# Fitting a helical minibinder to Gar1

The starting design was an 89-residue helical minibinder set against the strands and loops of Gar1, an H/ACA RNA-protein complex protein from Ignisphaera aggregans. All structures and changes in binding described here were predicted, not measured.

Target: MRTFSSLGPVEIVTKSKLILVKLDSSRNIPEIGSIVTDANGNYIGKIMDIIGPIDRAYAVIKPRSYAMLSSIKTSTVLFYRPRIQQKYCTSRGKRK

Starting binder: MKKEDFENMSLDEFVEAIIDLLEKEPSKENLYYYKSIALEIAAARDADFFIEAYRRFKKRFPEKIFHKKASKNLKEYAEIYKEIYEKNQ

The predicted pose of the binder on its target:
């Protein structure tokens, strides 16, 4: 089963060093906090927020480091790891 | 929903107006829609208003639509919301 889904292309890297990705409106809205990678699986950062109407939404991504931004260009396609919704299971969170 | 409708509201009035809209049609889509529009409008007023509105909304909205670390970057966040709002006008 695939663990990463397409998030969308980078549209803007802001002056504040955040990455804005225009979401594909045909897909579910990713959960805030989801891990974001490039096409090679390299960790880019995490989704900090989802903004805009659901059919024209952007993901706001906080990059892992500012040095990584030099490899991020407009139109670079990013990916995210969907969070598997934890089924309610009271014994799971306590195991080592 | 237009920024003119909210332009002169106090912070308390603004927060309650948005929460009232959300409660009328609660759904995952409306949670994100009202979150985004409200924060874009708040950022368009000024950064301090945005920061306080963000903190109020984070307490009132379901926890899963706010990331824990987002509140650590509120000044940057205000600028991003304002830029997106202006780009989409």
């Amino acid at each position: 089963m695939r663990t990463f889904s397409s998030l969308g292309p980078v549209e803007i890297v802001t002056k504040s060093k955040l990455i804005l990705v225009k979401l594909d409106s045909s897909r579910n809205i990713p959960e805030i906090g989801s891990i974001v990678t490039d096409a090679n699986g390299n960790y880019i950062g995490k989704i900090m927020d989802i903004i805009g109407p659901i059919d024209r939404a952007y993901a706001v991504i906080k990059p892992r480091s500012y040095a990584m931004l030099s490899s991020i260009k407009t139109s670079t396609v990013l990916f995210y790891r969907p969070r598997i919704q934890q089924k309610y299971c009271t014994s799971r969170g306590k195991r080592k | 929903m237009k920024k003119e409708d909210f332009e002169n509201m106090s912070l308390d009035e603004f927060v309650e107006a948005i929460i009232d809209l959300l409660e009328k049609e609660p759904s995952k889509e409306n949670l994100y829609y009202y979150k985004s529009i409200a924060l874009e409008i708040a950022a368009a007023r000024d950064a301090d208003f945005f920061i306080e509105a963000y903190r109020r909304f984070k307490k009132r909205f379901p926890e899963k639509i706010f990331h824990k670390k987002a509140s650590k970057n509120l000044k940057e966040y205000a600028e991003i919301y304002k830029e997106i709002y202006e780009k989409n006008q």

Two helices made most of the contact. On binder helix 2, E29 and Y33 lay against target I54 and P53, Y32 met target I29 and I50, K35 formed a salt bridge with target D49, and S36 hydrogen-bonded to the backbone of target G52. On helix 5, Y77 engaged target M48 and D49, while I80, Y81 and I84 covered a hydrophobic patch of target L18, L20 and I51. Binder K87 paired with target E11.

## Trial 1

Y33->L and Y81->F replaced the tyrosines resting on target P53 and I51. For predicted binding, the pair was harmful. The variant could not be placed reliably, leaving open whether the ring at 33 or the hydroxyl at 81 was missed.

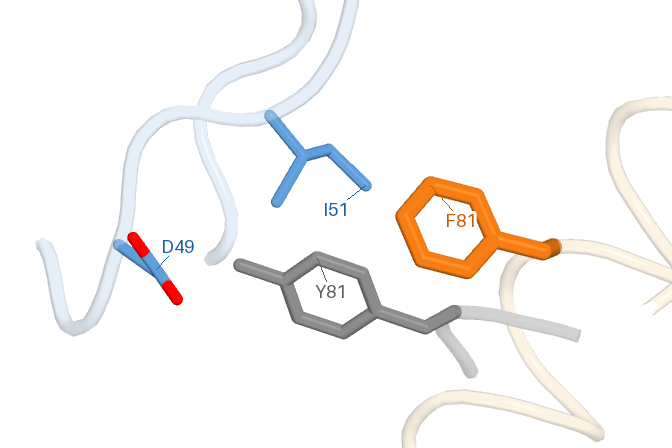
Y81->F near target D49 and I51, with the old side chain gray, the new one orange and target residues blue. Dashes in these pictures mark polar contacts in a single prediction; the text follows the consensus of the predictions, so the two can differ.

## Trial 2

K87->H changed the lysine paired with target E11. With this swap engineered in, the target was predicted to find the binder a far tighter partner, and the variant became the parent sequence. H87 hydrogen-bonded to target E11 and lay against both E11 and I12, so a compact polar ring probably suited this strand better than a flexible amine. Other contacts also differed in this model, with binder Y32 now on target I54.

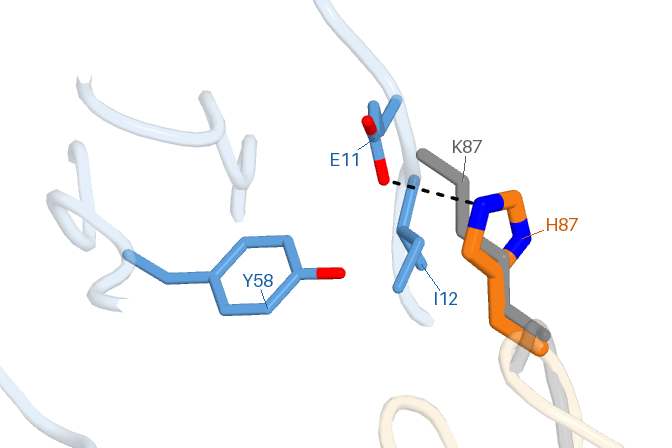
K87->H near target E11, I12 and Y58, with the old binder laid onto the new pose.

## Trial 3

K28->R altered a helix 2 residue with no lasting target contact, and H67->F a loop residue that grazed target D49. Introduced together, they were a neutral change for computed binding and were not kept. R28 stayed free and F67 still only skimmed D49, apparently adding nothing.

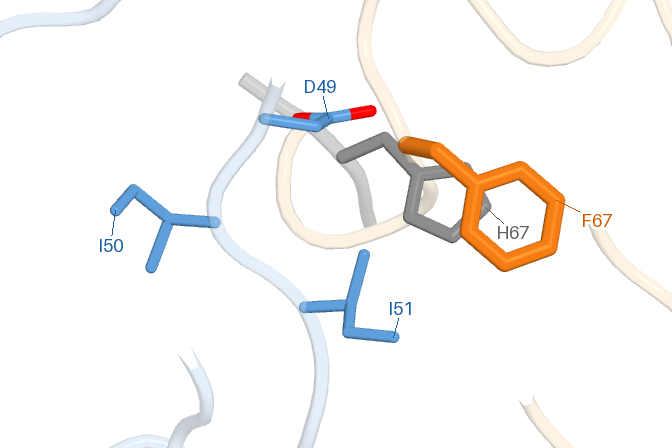
H67->F near target D49, I50 and I51.

## Trial 4

E79->R and Y81->T both fell on helix 5, where E79 had touched target K15 and hydrogen-bonded to the S16 backbone, and Y81 had covered target I51. By the model's reckoning, the variant was a far weaker binder than the parent sequence. No dependable pose emerged, but arginine could repel target K15, and threonine may be too small to cover I51.

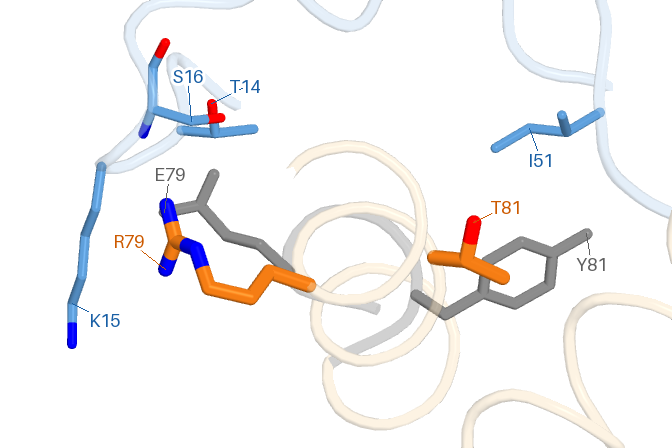
E79->R and Y81->T near target T14, K15, S16 and I51.

## Trial 5

I37->P changed a helix 2 residue that brushed target R56, and A70->G a helix 4 residue with no regular target partner. For modelled binding, the swaps were very harmful. P37 just reached target P53 and G70 made no contact. Since proline and glycine both tend to destabilize helices, I suspect the fold suffered.

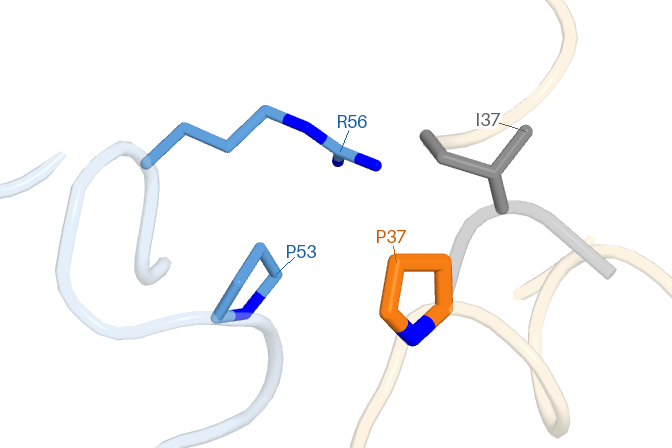
I37->P near target P53 and R56.

## Trial 6

S36->R replaced the serine tucked against target G52 and P53, and Y81->M the ring on target I51. The target was expected to find this variant a far looser partner. Its placement was uncertain, though arginine plausibly lacked room so close to the target backbone, and methionine may have substituted poorly for a flat ring.

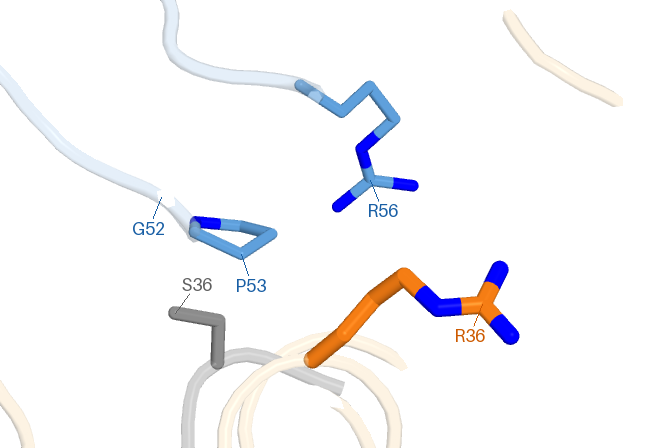
S36->R near target G52, P53 and R56, with the variant laid onto the parent's pose.

## Trial 7

Y32->L removed the ring on target I54, while H87->K restored the original lysine beside target E11 and I12. Together they were a setback for predicted binding. L32 lost touch with the target, and K87 still lay against E11 and I12 but lacked the hydrogen bond. Either loss could have contributed.

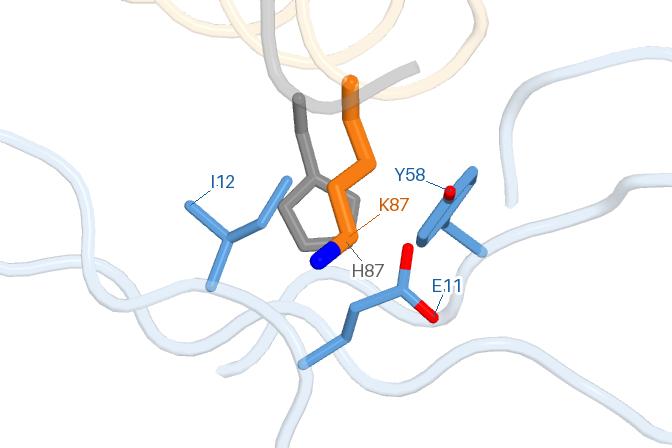
H87->K near target E11, I12 and Y58.

## Trial 8

E76->I and E79->Q neutralized two helix 5 glutamates, the first against target L18, the second against target K15 and S16. The model rated the variant about as good a binder as the parent sequence, which stayed. I76 grazed target S16 and L18, and Q79 kept the K15 contact without the backbone hydrogen bond. Neither negative charge seemed essential.

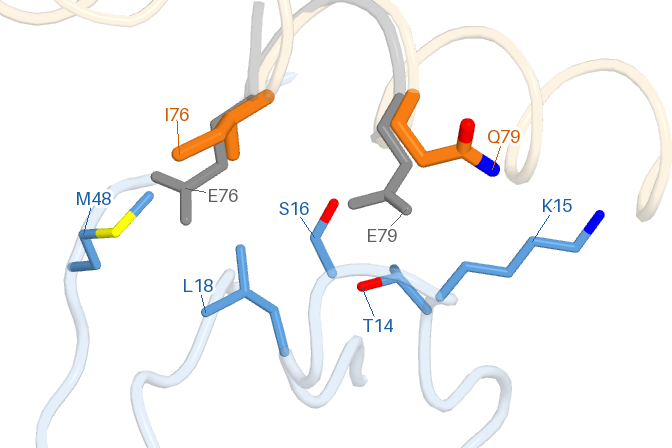
E76->I and E79->Q near target T14, K15, S16, L18 and M48.

## Trial 9

E40->G removed the helix 2 side chain that formed a salt bridge with target R56. For computed binding, this was severely harmful. The bridge vanished and the binder shifted, its Y32, K35 and H67 picking up target I50, D49 and M48, while helix 5 lost contacts with target L18, L20 and K15. The bridge probably held the binder in register, although glycine may also have loosened the helix.

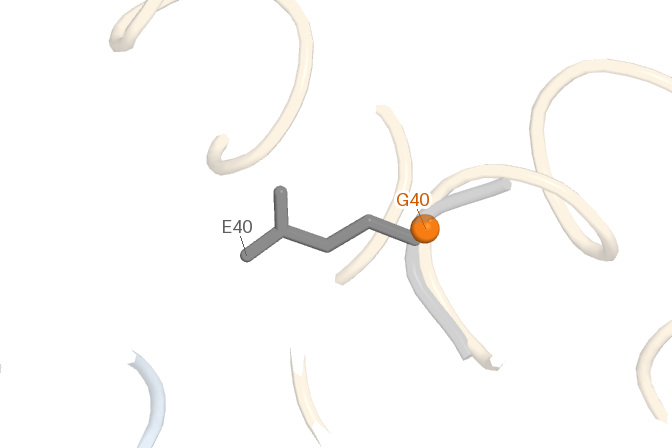
E40->G, with the old binder laid onto the new pose and no target residue near enough to draw.

## Trial 10

K68->Y changed a helix 4 lysine that made no persistent contact, and E76->Q the glutamate against target L18. The target was predicted to find this an essentially unchanged partner, and neither swap was kept. Q76 preserved the L18 contact, as its similar shape would suggest, and Y68 merely brushed target D49 and I50.

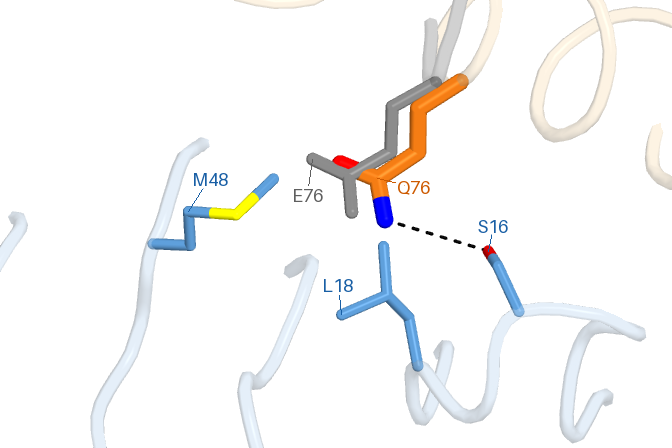
E76->Q near target S16, L18 and M48.

## Trial 11

Y32->M replaced the tyrosine on target I54, and Y77->H the one that lay across target M48 and D49 and hydrogen-bonded to D49. Introduced into this binder, they were a major setback for modelled binding. The pose was unresolved. Histidine may have been too short to reach D49, but the ring at 32 was lost too.

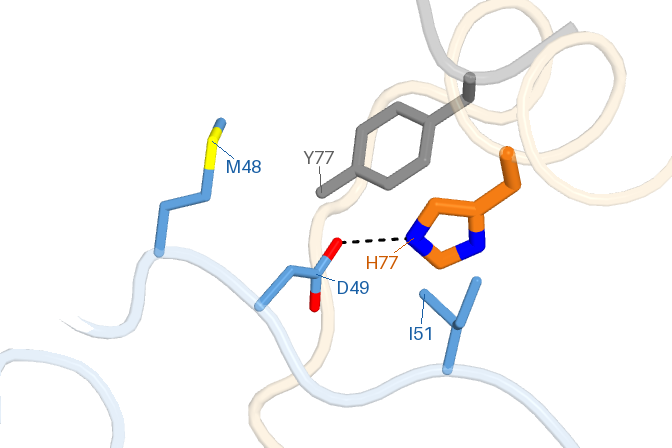
Y77->H near target M48, D49 and I51.

## Trial 12

Y32->M came next with E40->V, changing the partners of target I54 and R56. By the model's estimate, this was a much weaker binder than the parent sequence. There was no trustworthy pose, but valine cannot form a salt bridge and favors helices less than glutamate. The methionine's share could not be separated.

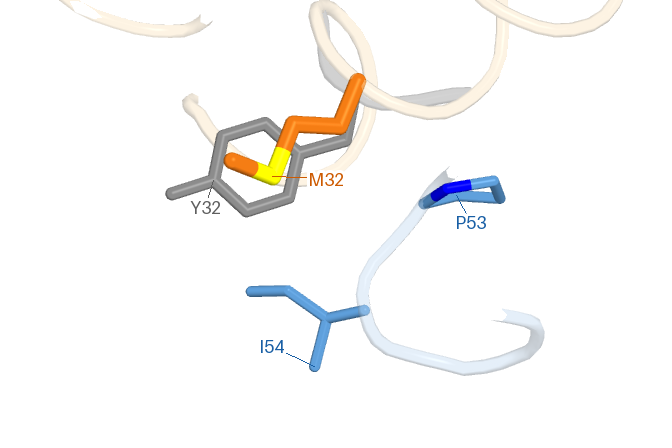
Y32->M near target P53 and I54, with the variant laid onto the parent's pose.

## Trial 13

E40->W and Y81->V replaced the acid paired with target R56 and the ring over target I51. For predicted binding, the combination was highly damaging. The model settled on no clear arrangement, perhaps because one helix lost its charge pair while the other lost hydrophobic coverage.

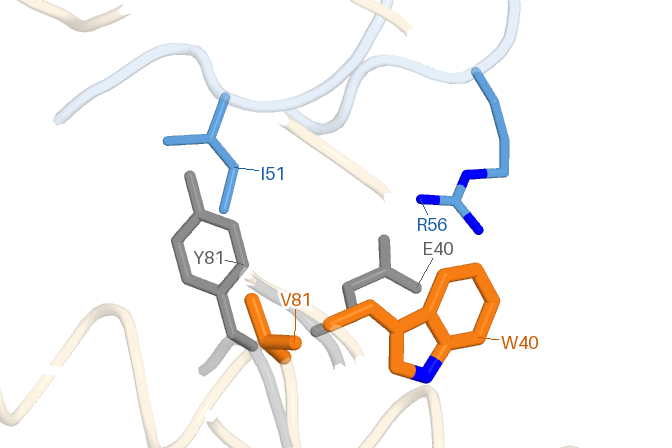
E40->W and Y81->V near target I51 and R56, with the variant laid onto the parent's pose.

## Trial 14

E79->Y changed the glutamate beside target K15 and S16, and E83->R the one that touched target T14 and hydrogen-bonded to the K15 backbone. With both built in, the target was expected to find a much looser partner. The new contacts were uncertain, but losing two acids and adding a positive charge beside K15 was probably unfavorable.

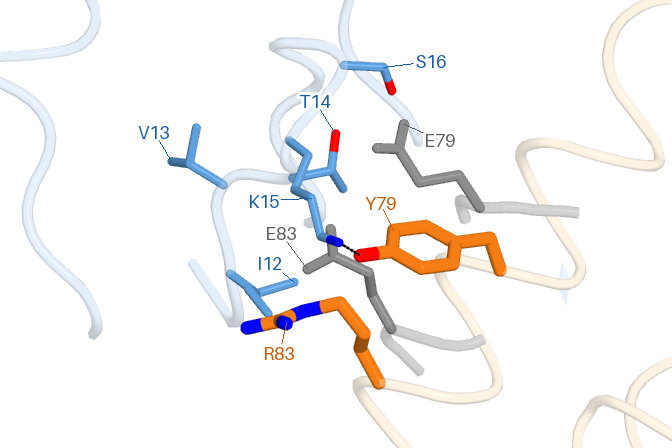
E79->Y and E83->R near target I12, V13, T14, K15 and S16.

## Trial 15

K68->A shortened the free lysine on helix 4, and E76->S the glutamate against target L18. They were a large setback for computed binding. The pose shifted, and neither new residue held a target contact. The contacts did not really explain this, since isoleucine at 76 had been tolerated while scarcely reaching L18.

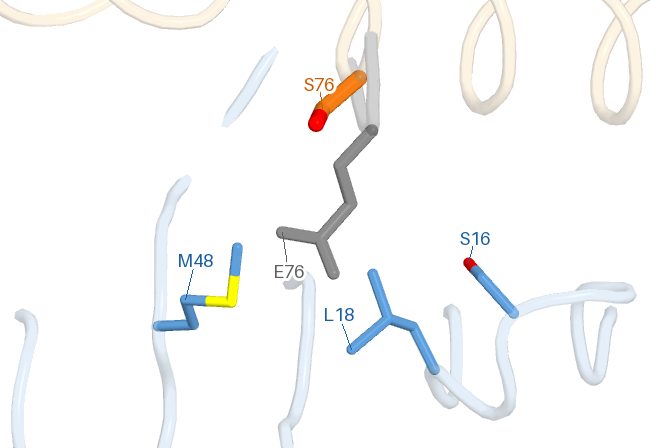
E76->S near target S16, L18 and M48.

## Trial 16

H87->D replaced the histidine engaging target E11 and I12. The model judged the variant a far weaker binder than the parent sequence. It gave no reliable pose, but aspartate would probably repel E11 while giving up the ring's packing.

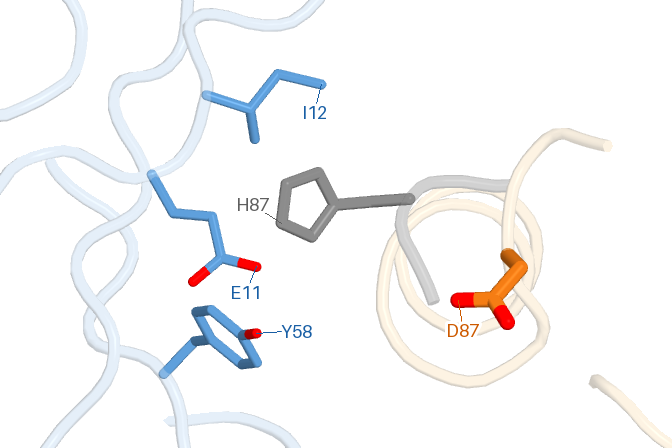
H87->D near target E11, I12 and Y58.

## Trial 17

E40->D shortened the acid paired with target R56 by one methylene. For modelled binding, the swap was very harmful. The complex was too uncertain to read, but charge alone evidently did not suffice. Glutamate's reach, or its greater helix propensity, probably mattered.

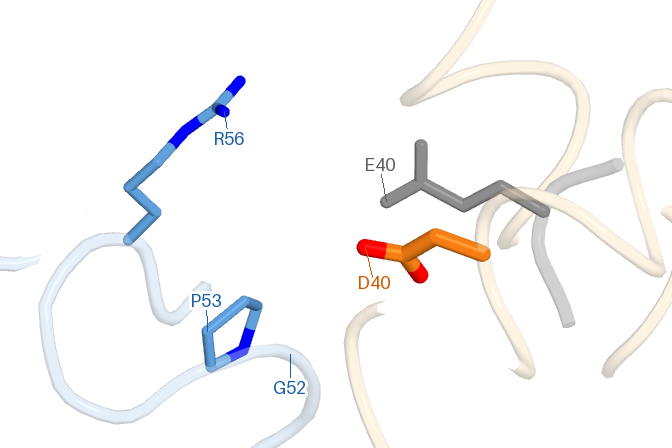
E40->D near target G52, P53 and R56.

## Trial 18

H67->S in the loop and K69->M on helix 4 changed residues that grazed target D49 and M48, respectively. The target was predicted to find this a tighter partner, and it became the parent sequence. S67 hydrogen-bonded to D49 and M69 settled against M48. Two marginal contacts had become chemically matched ones, and either or both could explain the gain.

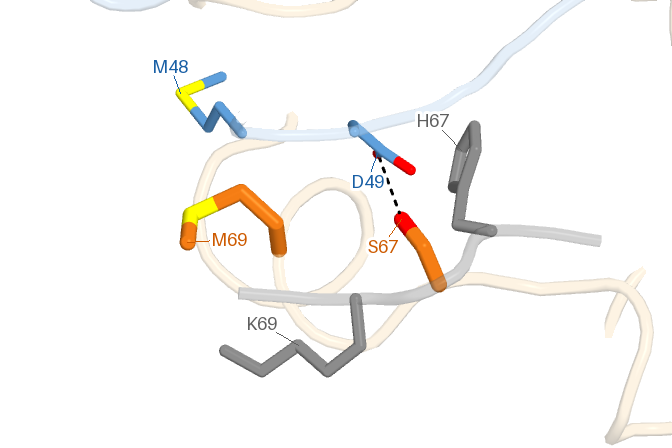
H67->S and K69->M near target M48 and D49, with the old binder laid onto the new pose.

## Trial 19

E63->K reversed a loop charge that had no stable target contact, and E83->D shortened the acid against target T14 and the K15 backbone. Together they were an improvement for predicted binding, and both were kept. D83 retained those contacts and added a salt bridge to K15, although binder E76 left target L18. The bridge is a plausible cause, but K63, while still making no contact, may have contributed.

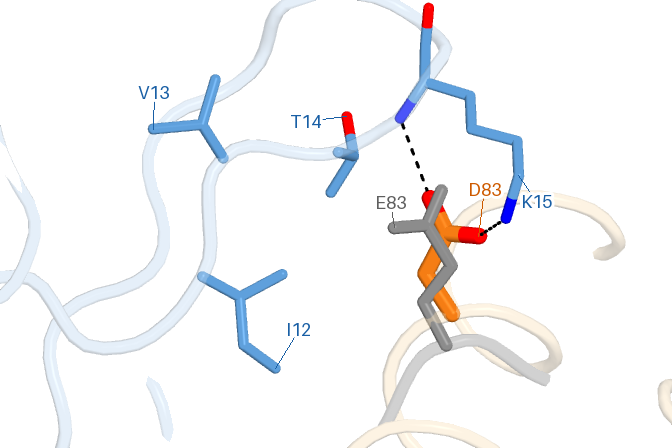
E83->D near target I12, V13, T14 and K15.

## The final design and what Gar1 wants

The best design carried E63->K, H67->S, K69->M, E83->D and K87->H. It was predicted to bind far better than the start, with a confidently modelled interface.

Final binder: MKKEDFENMSLDEFVEAIIDLLEKEPSKENLYYYKSIALEIAAARDADFFIEAYRRFKKRFPKKIFSKMASKNLKEYAEIYKDIYEHNQ

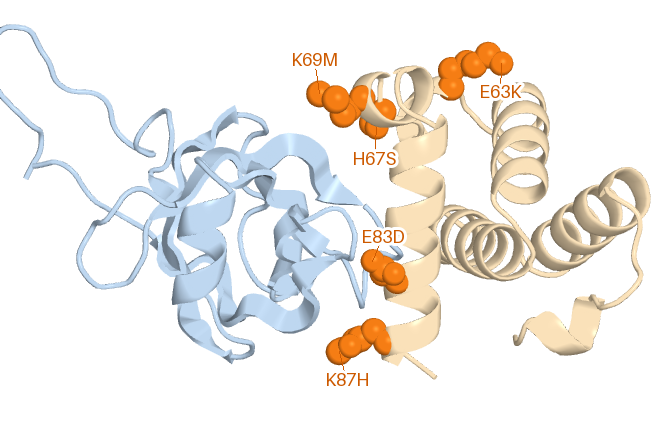
The whole final complex, with the target pale blue, the binder pale orange and side chains that differ from the start as orange spheres.

The predictions favor a hydrophobic center bordered by well-fitted polar contacts. Binder I80, Y81 and I84 covered target L18, L20, I51 and Y58, while binder Y77, M69 and S67 supplied packing for target M48 and hydrogen bonds for D49. Along the target's G52 to I54 loop, the favored arrangement was a small serine at binder position 36 with tyrosines at 32 and 33. Every variant that replaced an interface tyrosine fared worse, though always with a second swap present.

At the edges, the clearest preferences were glutamate at 40 for target R56 and histidine at 87 for target E11 and I12, both isolated by single swaps. Target K15 appeared to suit nearby acids, pairing with binder D83 and E86. The predictions argue against shortening the glutamate at 40 or placing an acid at 87 and, less certainly, against arginine near target K15, bulk at 36, and proline or glycine within the binder's helices.